Student: The target is the flagellar biosynthesis regulatory protein FlaF from Rhodobacterales: MTMQNLARTAYSQPLAPSRSPRSLEYDLLARASQCLRLGWEHRSSNFASLARALQDNNALWATLAADVAEQGNGLPAPLRANLFYLYEFTQHHSRRVLSGDAGVDVLIDINTSVMRGLRGEPGGCG

The starting binder is a nanobody: QLQLVESGGGLVQAGGSMRLSCAASGFVNILIMGWHRQAPGKQRELVAKILEDLTEYDDSVKGRFTISRDNTKNTVYLQMNSLKVEDTAVYYCAALYLKGGSFYMYWGQGTQVTVSS

Co-folded model of the target and the binder:
Amino acid sequence: MTMQNLARTAYSQPLAPSRSPRSLEYDLLARASQCLRLGWEHRSSNFASLARALQDNNALWATLAADVAEQGNGLPAPLRANLFYLYEFTQHHSRRVLSGDAGVDVLIDINTSVMRGLRGEPGGCG
Amino acid sequence: QLQLVESGGGLVQAGGSMRLSCAASGFVNILIMGWHRQAPGKQRELVAKILEDLTEYDDSVKGRFTISRDNTKNTVYLQMNSLKVEDTAVYYCAALYLKGGSFYMYWGQGTQVTVSS
Repeated sequence: MTMQNLARTAYSQPLAPSRSPRSLEYDLLARASQCLRLGWEHRSSNFASLARALQDNNALWATLAADVAEQGNGLPAPLRANLFYLYEFTQHHSRRVLSGDAGVDVLIDINTSVMRGLRGEPGGCG
Repeated sequence: QLQLVESGGGLVQAGGSMRLSCAASGFVNILIMGWHRQAPGKQRELVAKILEDLTEYDDSVKGRFTISRDNTKNTVYLQMNSLKVEDTAVYYCAALYLKGGSFYMYWGQGTQVTVSS
């Protein structure tokens, strides 16, 4: 699922749910978030596991960012720029986690918000 | 209700300084805050944005403008130094936030900055 489809899924309100499309992206985000959480919890005894979780999360976001950078993806330009900026943030923040200056919570929160959109969970109106 | 309220604009002589503020209210989770500007007859363009400690600036303002954020007040600031006539524009506060799995862009009403020669 592309970032374009993710944004459109978040706006799908009155759907008859004959079958909720389970996407590879949802499963990858859920796994990445679980690995981040576990890697963080066990970081004193298995730092390599945390580093691998961060690397895998960054690779997933790199894939999402490449899709956003593709011409013709249909999203408004400011939104596309900010979605790419989120990818840049995940790289930046991962370096801070590796140096001991930050935790993983904000990375997990970002992933969780995207996952909720993929499941079609209701969002509030602003 | 969701609001972005800019303040601090006005008239300033070239070479001078000005500080813009933008207070956000009603938002549960704002990831990115920033400033865009629109000069007469031009498209709105990014000036600066900030997410946590990560900043990004347009090349035309690097070294002269500084963005900062006070998360306790949900407020973003733009310190503008060494102002030039070409910095004259309406400056808009912008926020990207997540709500129920959706990304939203919100814009303030804008504040005029005029730099006189």

Where do they meet?

Tutor: On a helical surface of FlaF. All structures and outcomes here are computed, not measured. Numbering runs sequentially along each chain, without an antibody scheme.

The binder's CDR2 loop lies against target Tyr85, Phe89 and His92, and forms a salt bridge to target Arg96. CDR1 touches target Tyr85 and Ile110, while CDR3 reaches target Asn82, Leu86, Ser113 and Val114.

Student: Is S102G+F103M expected to increase affinity?

Tutor: Yes, an increase is expected, and this design becomes the baseline. In CDR3, Phe103 touches target Leu86 and Val114, whereas the flexible Met103 meets Leu83 and Leu86. Binder position 102 has no steady contact either way, though glycine may help the loop bend. Neither edit can take the credit alone.

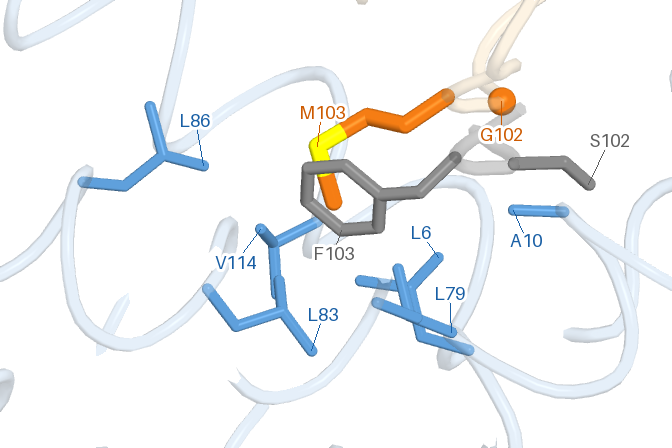
S102G+F103M near target Leu83, Leu86 and Val114, with old side chains gray, new ones orange and target residues blue. Only one of the repeated predictions is pictured each time, with dashes for its possible hydrogen bonds; the text counts only contacts that most of the models share.

Student: Does L98I+M103F sacrifice binding strength?

Tutor: No, predicted strength is preserved, and the baseline stays. Ile98 touches target Ser113 as leucine does, and Phe103 adds target Val114 to Leu83 and Leu86. Both hydrophobic side chains seem acceptable at 103, which hints that Gly102 contributes to the earlier gain.

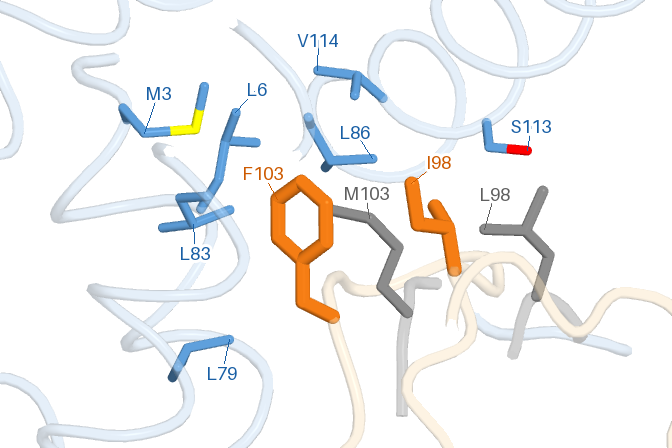
L98I+M103F beside target Leu83, Leu86, Ser113 and Val114.

Student: Can I order I32Y+K49S+L51V+L98N without worrying about losing binding?

Tutor: No, predicted binding drops sharply. In the baseline, binder Ile32, Lys49 and Leu51 gather around target Tyr85, and Lys49 hydrogen-bonds to target Asn82. The variant cannot be placed reliably, so disruption of that cluster is only a plausible explanation.

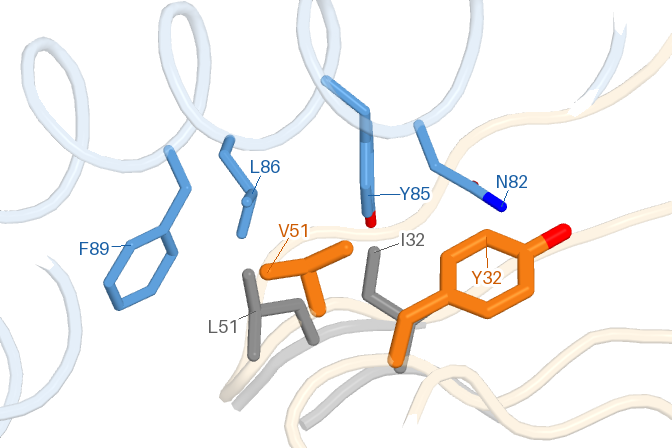
I32Y+L51V laid onto the baseline pose, near target Asn82, Tyr85 and Phe89.

Student: Could L31K+I50Y+L51M+M103Y weaken the interaction?

Tutor: Yes, it is predicted to weaken it greatly. The edits put a charge where binder Leu31 grazes target Leu86 and Ile110, and replace Leu51, which rests against target Tyr85 and Phe89. Positions 50 and 103 also grow. With no dependable structure, the cause stays unresolved.

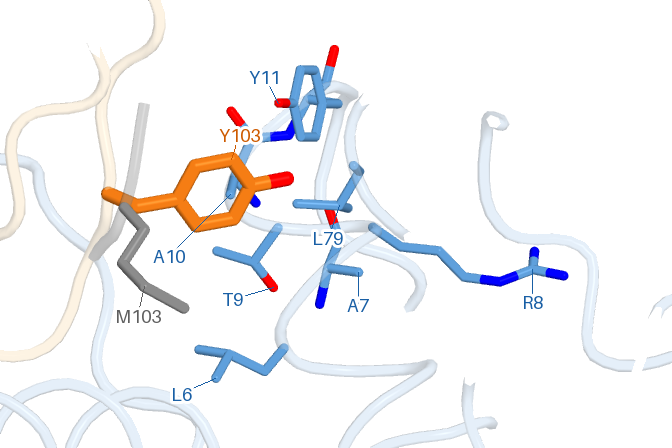
M103Y laid onto the baseline pose, near target Leu6, Tyr11 and Leu79.

Student: Any binding penalty from D53G+L54V+L96K+L98I?

Tutor: Yes, a large predicted penalty, with no trustworthy placement. Glycine removes the Asp53 side chain, which hydrogen-bonds to target His92 and pairs with target Arg96. Binder Leu54 shrinks beside the target's aromatic rings, and binder Leu96, beside target Asn82, gives way to a charged residue. Any of these could matter.

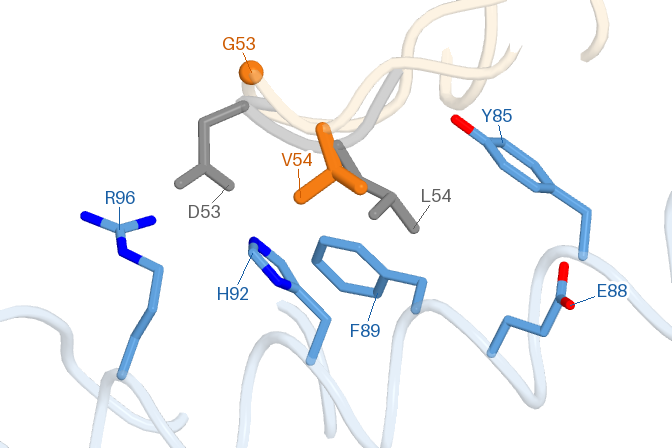
D53G+L54V laid onto the baseline pose, near target Tyr85, His92 and Arg96.

Student: Is N29R+T55P+M103Y+M105L expected to increase affinity?

Tutor: Yes, an increase is expected, and all four edits enter the baseline. Arg29 in CDR1 gains contact with target Val106. Tyr103 keeps target Leu86, loses Leu83, reaches Leu79, Asn82, Ser113 and Val114, and forms a backbone hydrogen bond with Gly123. Leu105 settles against target Asn82, while Pro55 has no steady contact.

The pose also shifts: binder Leu31 and Ile32 reach target Phe89, and Lys49 trades its hydrogen bond to target Asn82 for a salt bridge with Glu88. The gain belongs to the combination, and it shows that Tyr103 can fit despite its earlier company.

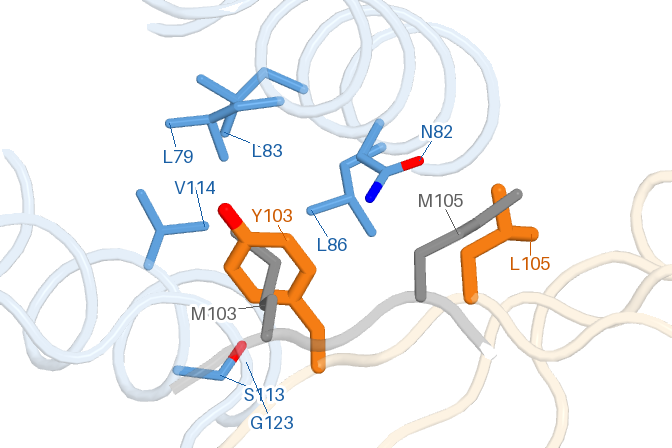
M103Y+M105L among target Leu79, Asn82, Leu86, Val114 and Gly123.

Student: Does E52D+Y104N sacrifice binding strength?

Tutor: Yes, predicted strength is sacrificed. In CDR2, Asp52 keeps glutamate's hydrogen bond to target His93 and salt bridge to Arg96, but its packing moves from His93 to His92. Asn104 loses tyrosine's contact with target Gly123 and only brushes Asn82. Either the shorter acid or the missing ring could be responsible.

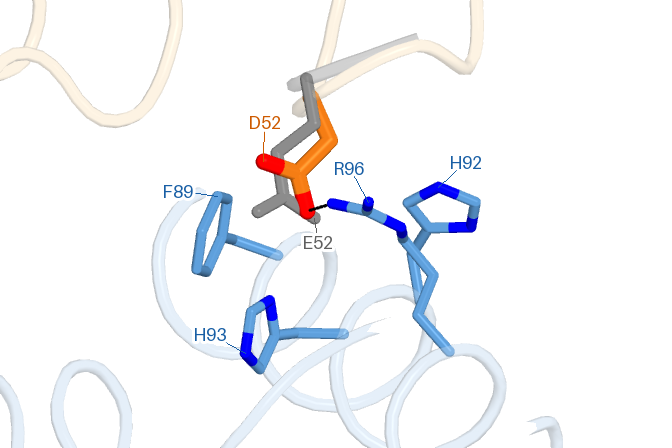
E52D beside target Phe89, His92, His93 and Arg96.

Student: Can I order K99S+Y103F without risking binding?

Tutor: Yes, binding is predicted to improve, and this becomes the baseline. Phe103 gives up target Ser113 and Gly123, gains Leu83, and keeps Leu79, Asn82, Leu86 and Val114. A ring without a hydroxyl plausibly suits this mostly hydrophobic patch. Binder position 99 has no steady contact before or after, but could contribute indirectly.

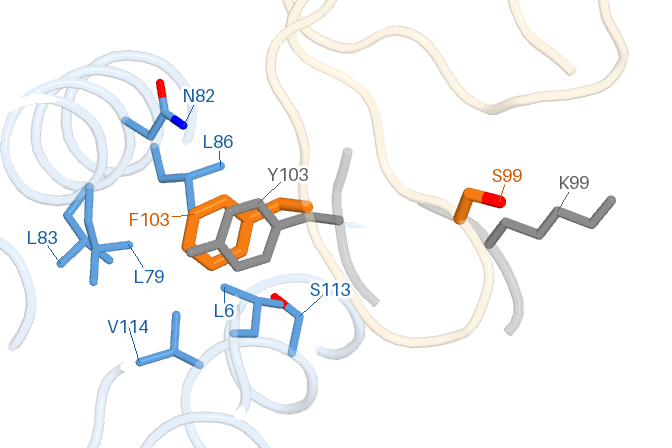
K99S+Y103F with target Leu79, Leu83, Leu86 and Val114.

Student: Could Y104L+L105S weaken the interaction?

Tutor: Yes, weakening is predicted. Local contacts explain little, since these CDR3 positions scarcely reach the target in either design. The pose shifts, however: binder Leu31 and Ile32 lose target Phe89, and Lys49 loses its salt bridge to target Glu88. The original pair may help orient the binder.

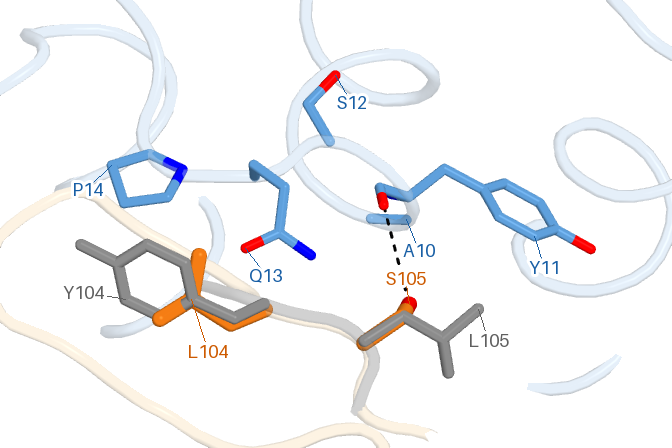
Y104L+L105S near target Ala10 through Pro14, with the old binder laid onto the new pose.

Student: Any binding penalty from E52D+F103W?

Tutor: Yes, a large one is predicted, and the binder finds no convincing position. Tryptophan may be too bulky for the leucine-lined target patch that holds Phe103. But the acid facing target His93 and Arg96 is shortened too, so the blame cannot be divided.

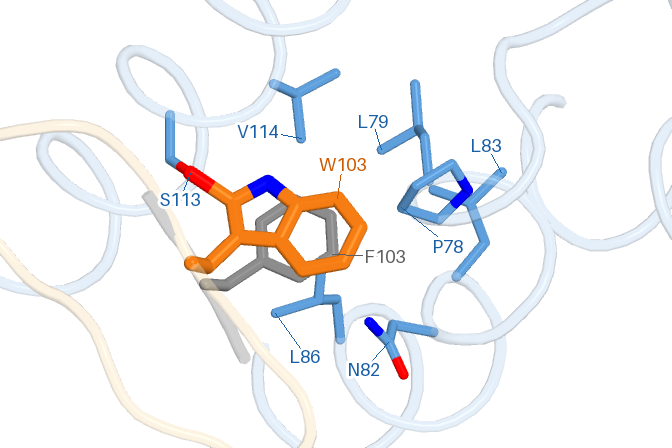
F103W among target Leu79, Leu83, Leu86 and Val114.

Student: Is R29F+E52D expected to increase affinity?

Tutor: No; a large decrease is expected. Binder Arg29 leans on target Val106, which might seem to invite a hydrophobic replacement, yet phenylalanine also removes charge and flexibility. The new contacts are too uncertain to read, and E52D again clouds the cause.

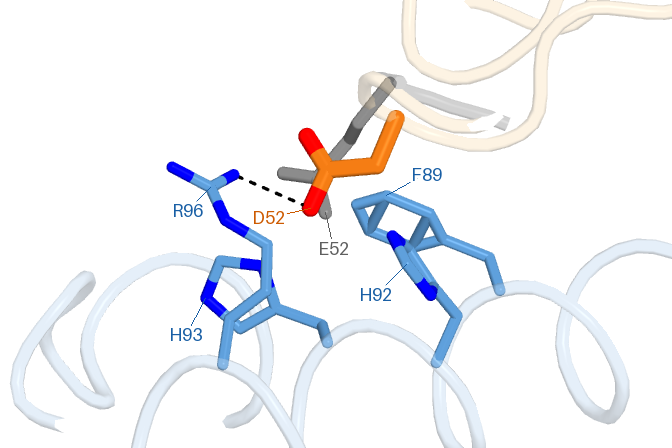
E52D with target Phe89, His92, His93 and Arg96.

Student: Does L98W+G100N sacrifice binding strength?

Tutor: Yes, much of the predicted strength goes. Leu98 rests against target Ile110, whereas Trp98 meets the charged Asp109. Asn100 loses glycine's faint contact with target Arg116. Binder Phe103 also leaves target Leu79 and picks up Asp109 and Ile110, suggesting that the edits rearrange how CDR3 sits.

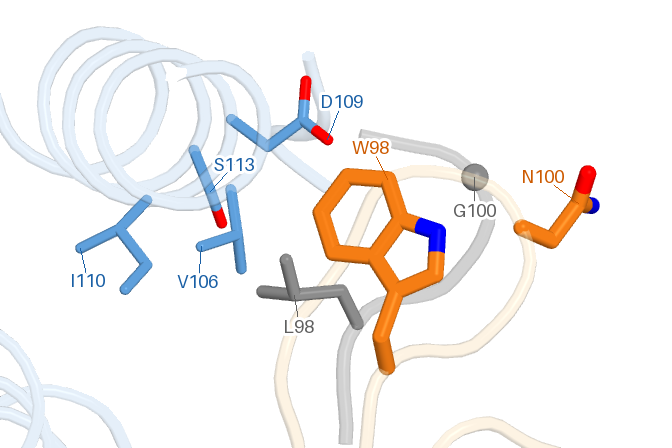
L98W+G100N near target Val106, Asp109, Ile110 and Ser113.

Student: Can I order E52I+L98F without worrying about losing binding?

Tutor: No, a steep drop is predicted, with no reliable complex to inspect. Isoleucine cannot reproduce the hydrogen bond and salt bridge that Glu52 makes to target His93 and Arg96. Phe98 may also crowd target Ile110, where leucine fits.

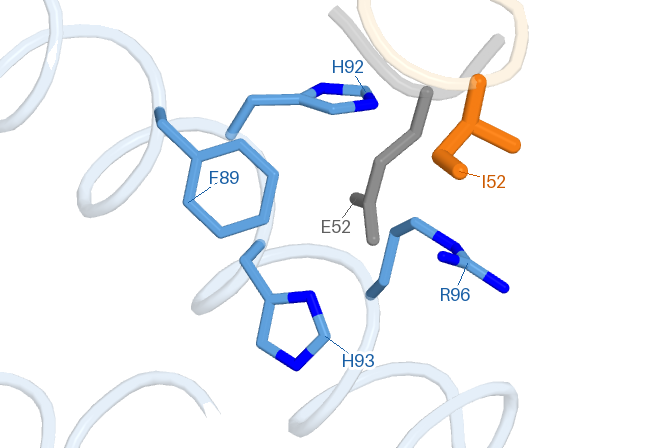
E52I laid onto the baseline pose, beside target Phe89, His93 and Arg96.

Student: Could L31I+L54A+E56I+L105D weaken the interaction?

Tutor: Yes, it is expected to weaken it greatly. Leu31 lies against target Phe89 and Ile110, but Ile31 only skims Asp109, Ile110 and Ser113. Ala54 loses target His92, Ile56 meets target Tyr85, and Asp105 meets target Pro78. Replacing Glu56 removes a like charge near target Glu88, yet the pose shifts and binder Lys49 loses its salt bridge there. Any relief seems to be outweighed.

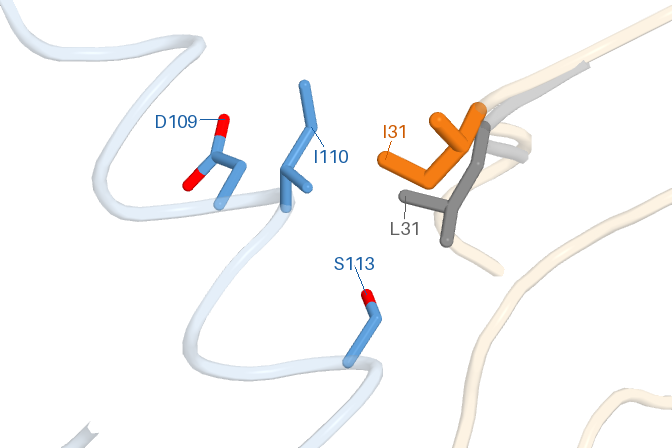
L31I near target Asp109, Ile110 and Ser113, with the old binder laid onto the new pose.

Student: Any binding penalty from E52D+L54Y+G102V+Y104N?

Tutor: Yes, a heavy predicted penalty. Besides the previously unfavorable E52D+Y104N pair, this enlarges Leu54 beside target His92 and replaces the flexible Gly102 near target Ser113. Crowding and loop strain are possible, but the modelled placement is too uncertain to tell.

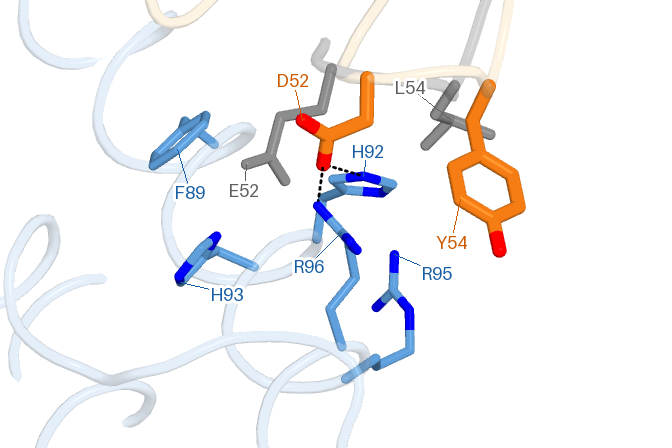
E52D+L54Y near target Phe89, His92, Arg95 and Arg96.

Student: Is G100L+L105V expected to increase affinity?

Tutor: No; a decrease is expected. Position 100 swaps a light touch on target Arg116 for one on Gly120, and Val105 loses leucine's slight contact with target Asn82. These small changes explain little, but the binder adopts a different pose, perhaps because CDR3 changes shape.

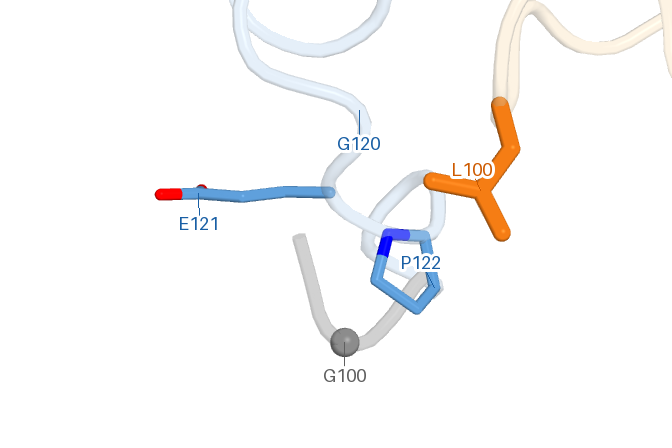
G100L near target Gly120, Glu121 and Pro122, with the old binder laid onto the new pose.

Student: Which design is best overall?

Tutor: The one carrying N29R+T55P+K99S+S102G+M105L, with position 103 back at its original phenylalanine. It has a confidently modelled interface and is predicted to bind far better than the start.

Its sequence is: QLQLVESGGGLVQAGGSMRLSCAASGFVRILIMGWHRQAPGKQRELVAKILEDLPEYDDSVKGRFTISRDNTKNTVYLQMNSLKVEDTAVYYCAALYLSGGGFYLYWGQGTQVTVSS

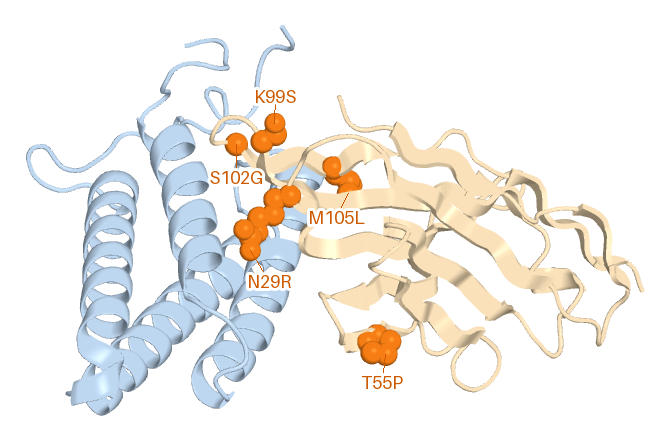
The whole final complex, with the target pale blue, the binder pale orange and side chains that differ from the start as orange spheres.

Student: So what does this target want from a binder?

Tutor: The predictions favor a hydrophobic side chain at binder position 103, against target Leu79, Leu83, Leu86 and Val114. The best design uses phenylalanine, though methionine and tyrosine also fit. Aliphatic binder residues at 31, 32, 96 and 98 cover target Tyr85, Phe89 and Ile110, while Arg29 reaches target Val106.

In CDR2, they favor polar partners: Lys49 for target Glu88, Glu52 for target His93 and Arg96, and Asp53, alongside the hydrophobic Leu54, for target His92. They also favor keeping binder Gly100, Gly102, Tyr104 and Leu105, which may shape CDR3 despite little direct contact.

They disfavor designs that shorten or remove the acid at 52, put an aromatic ring at 98 or tryptophan at 103, or replace several residues around target Tyr85 at once. Since every edit comes in a combination, those cautions apply most firmly to the combinations themselves.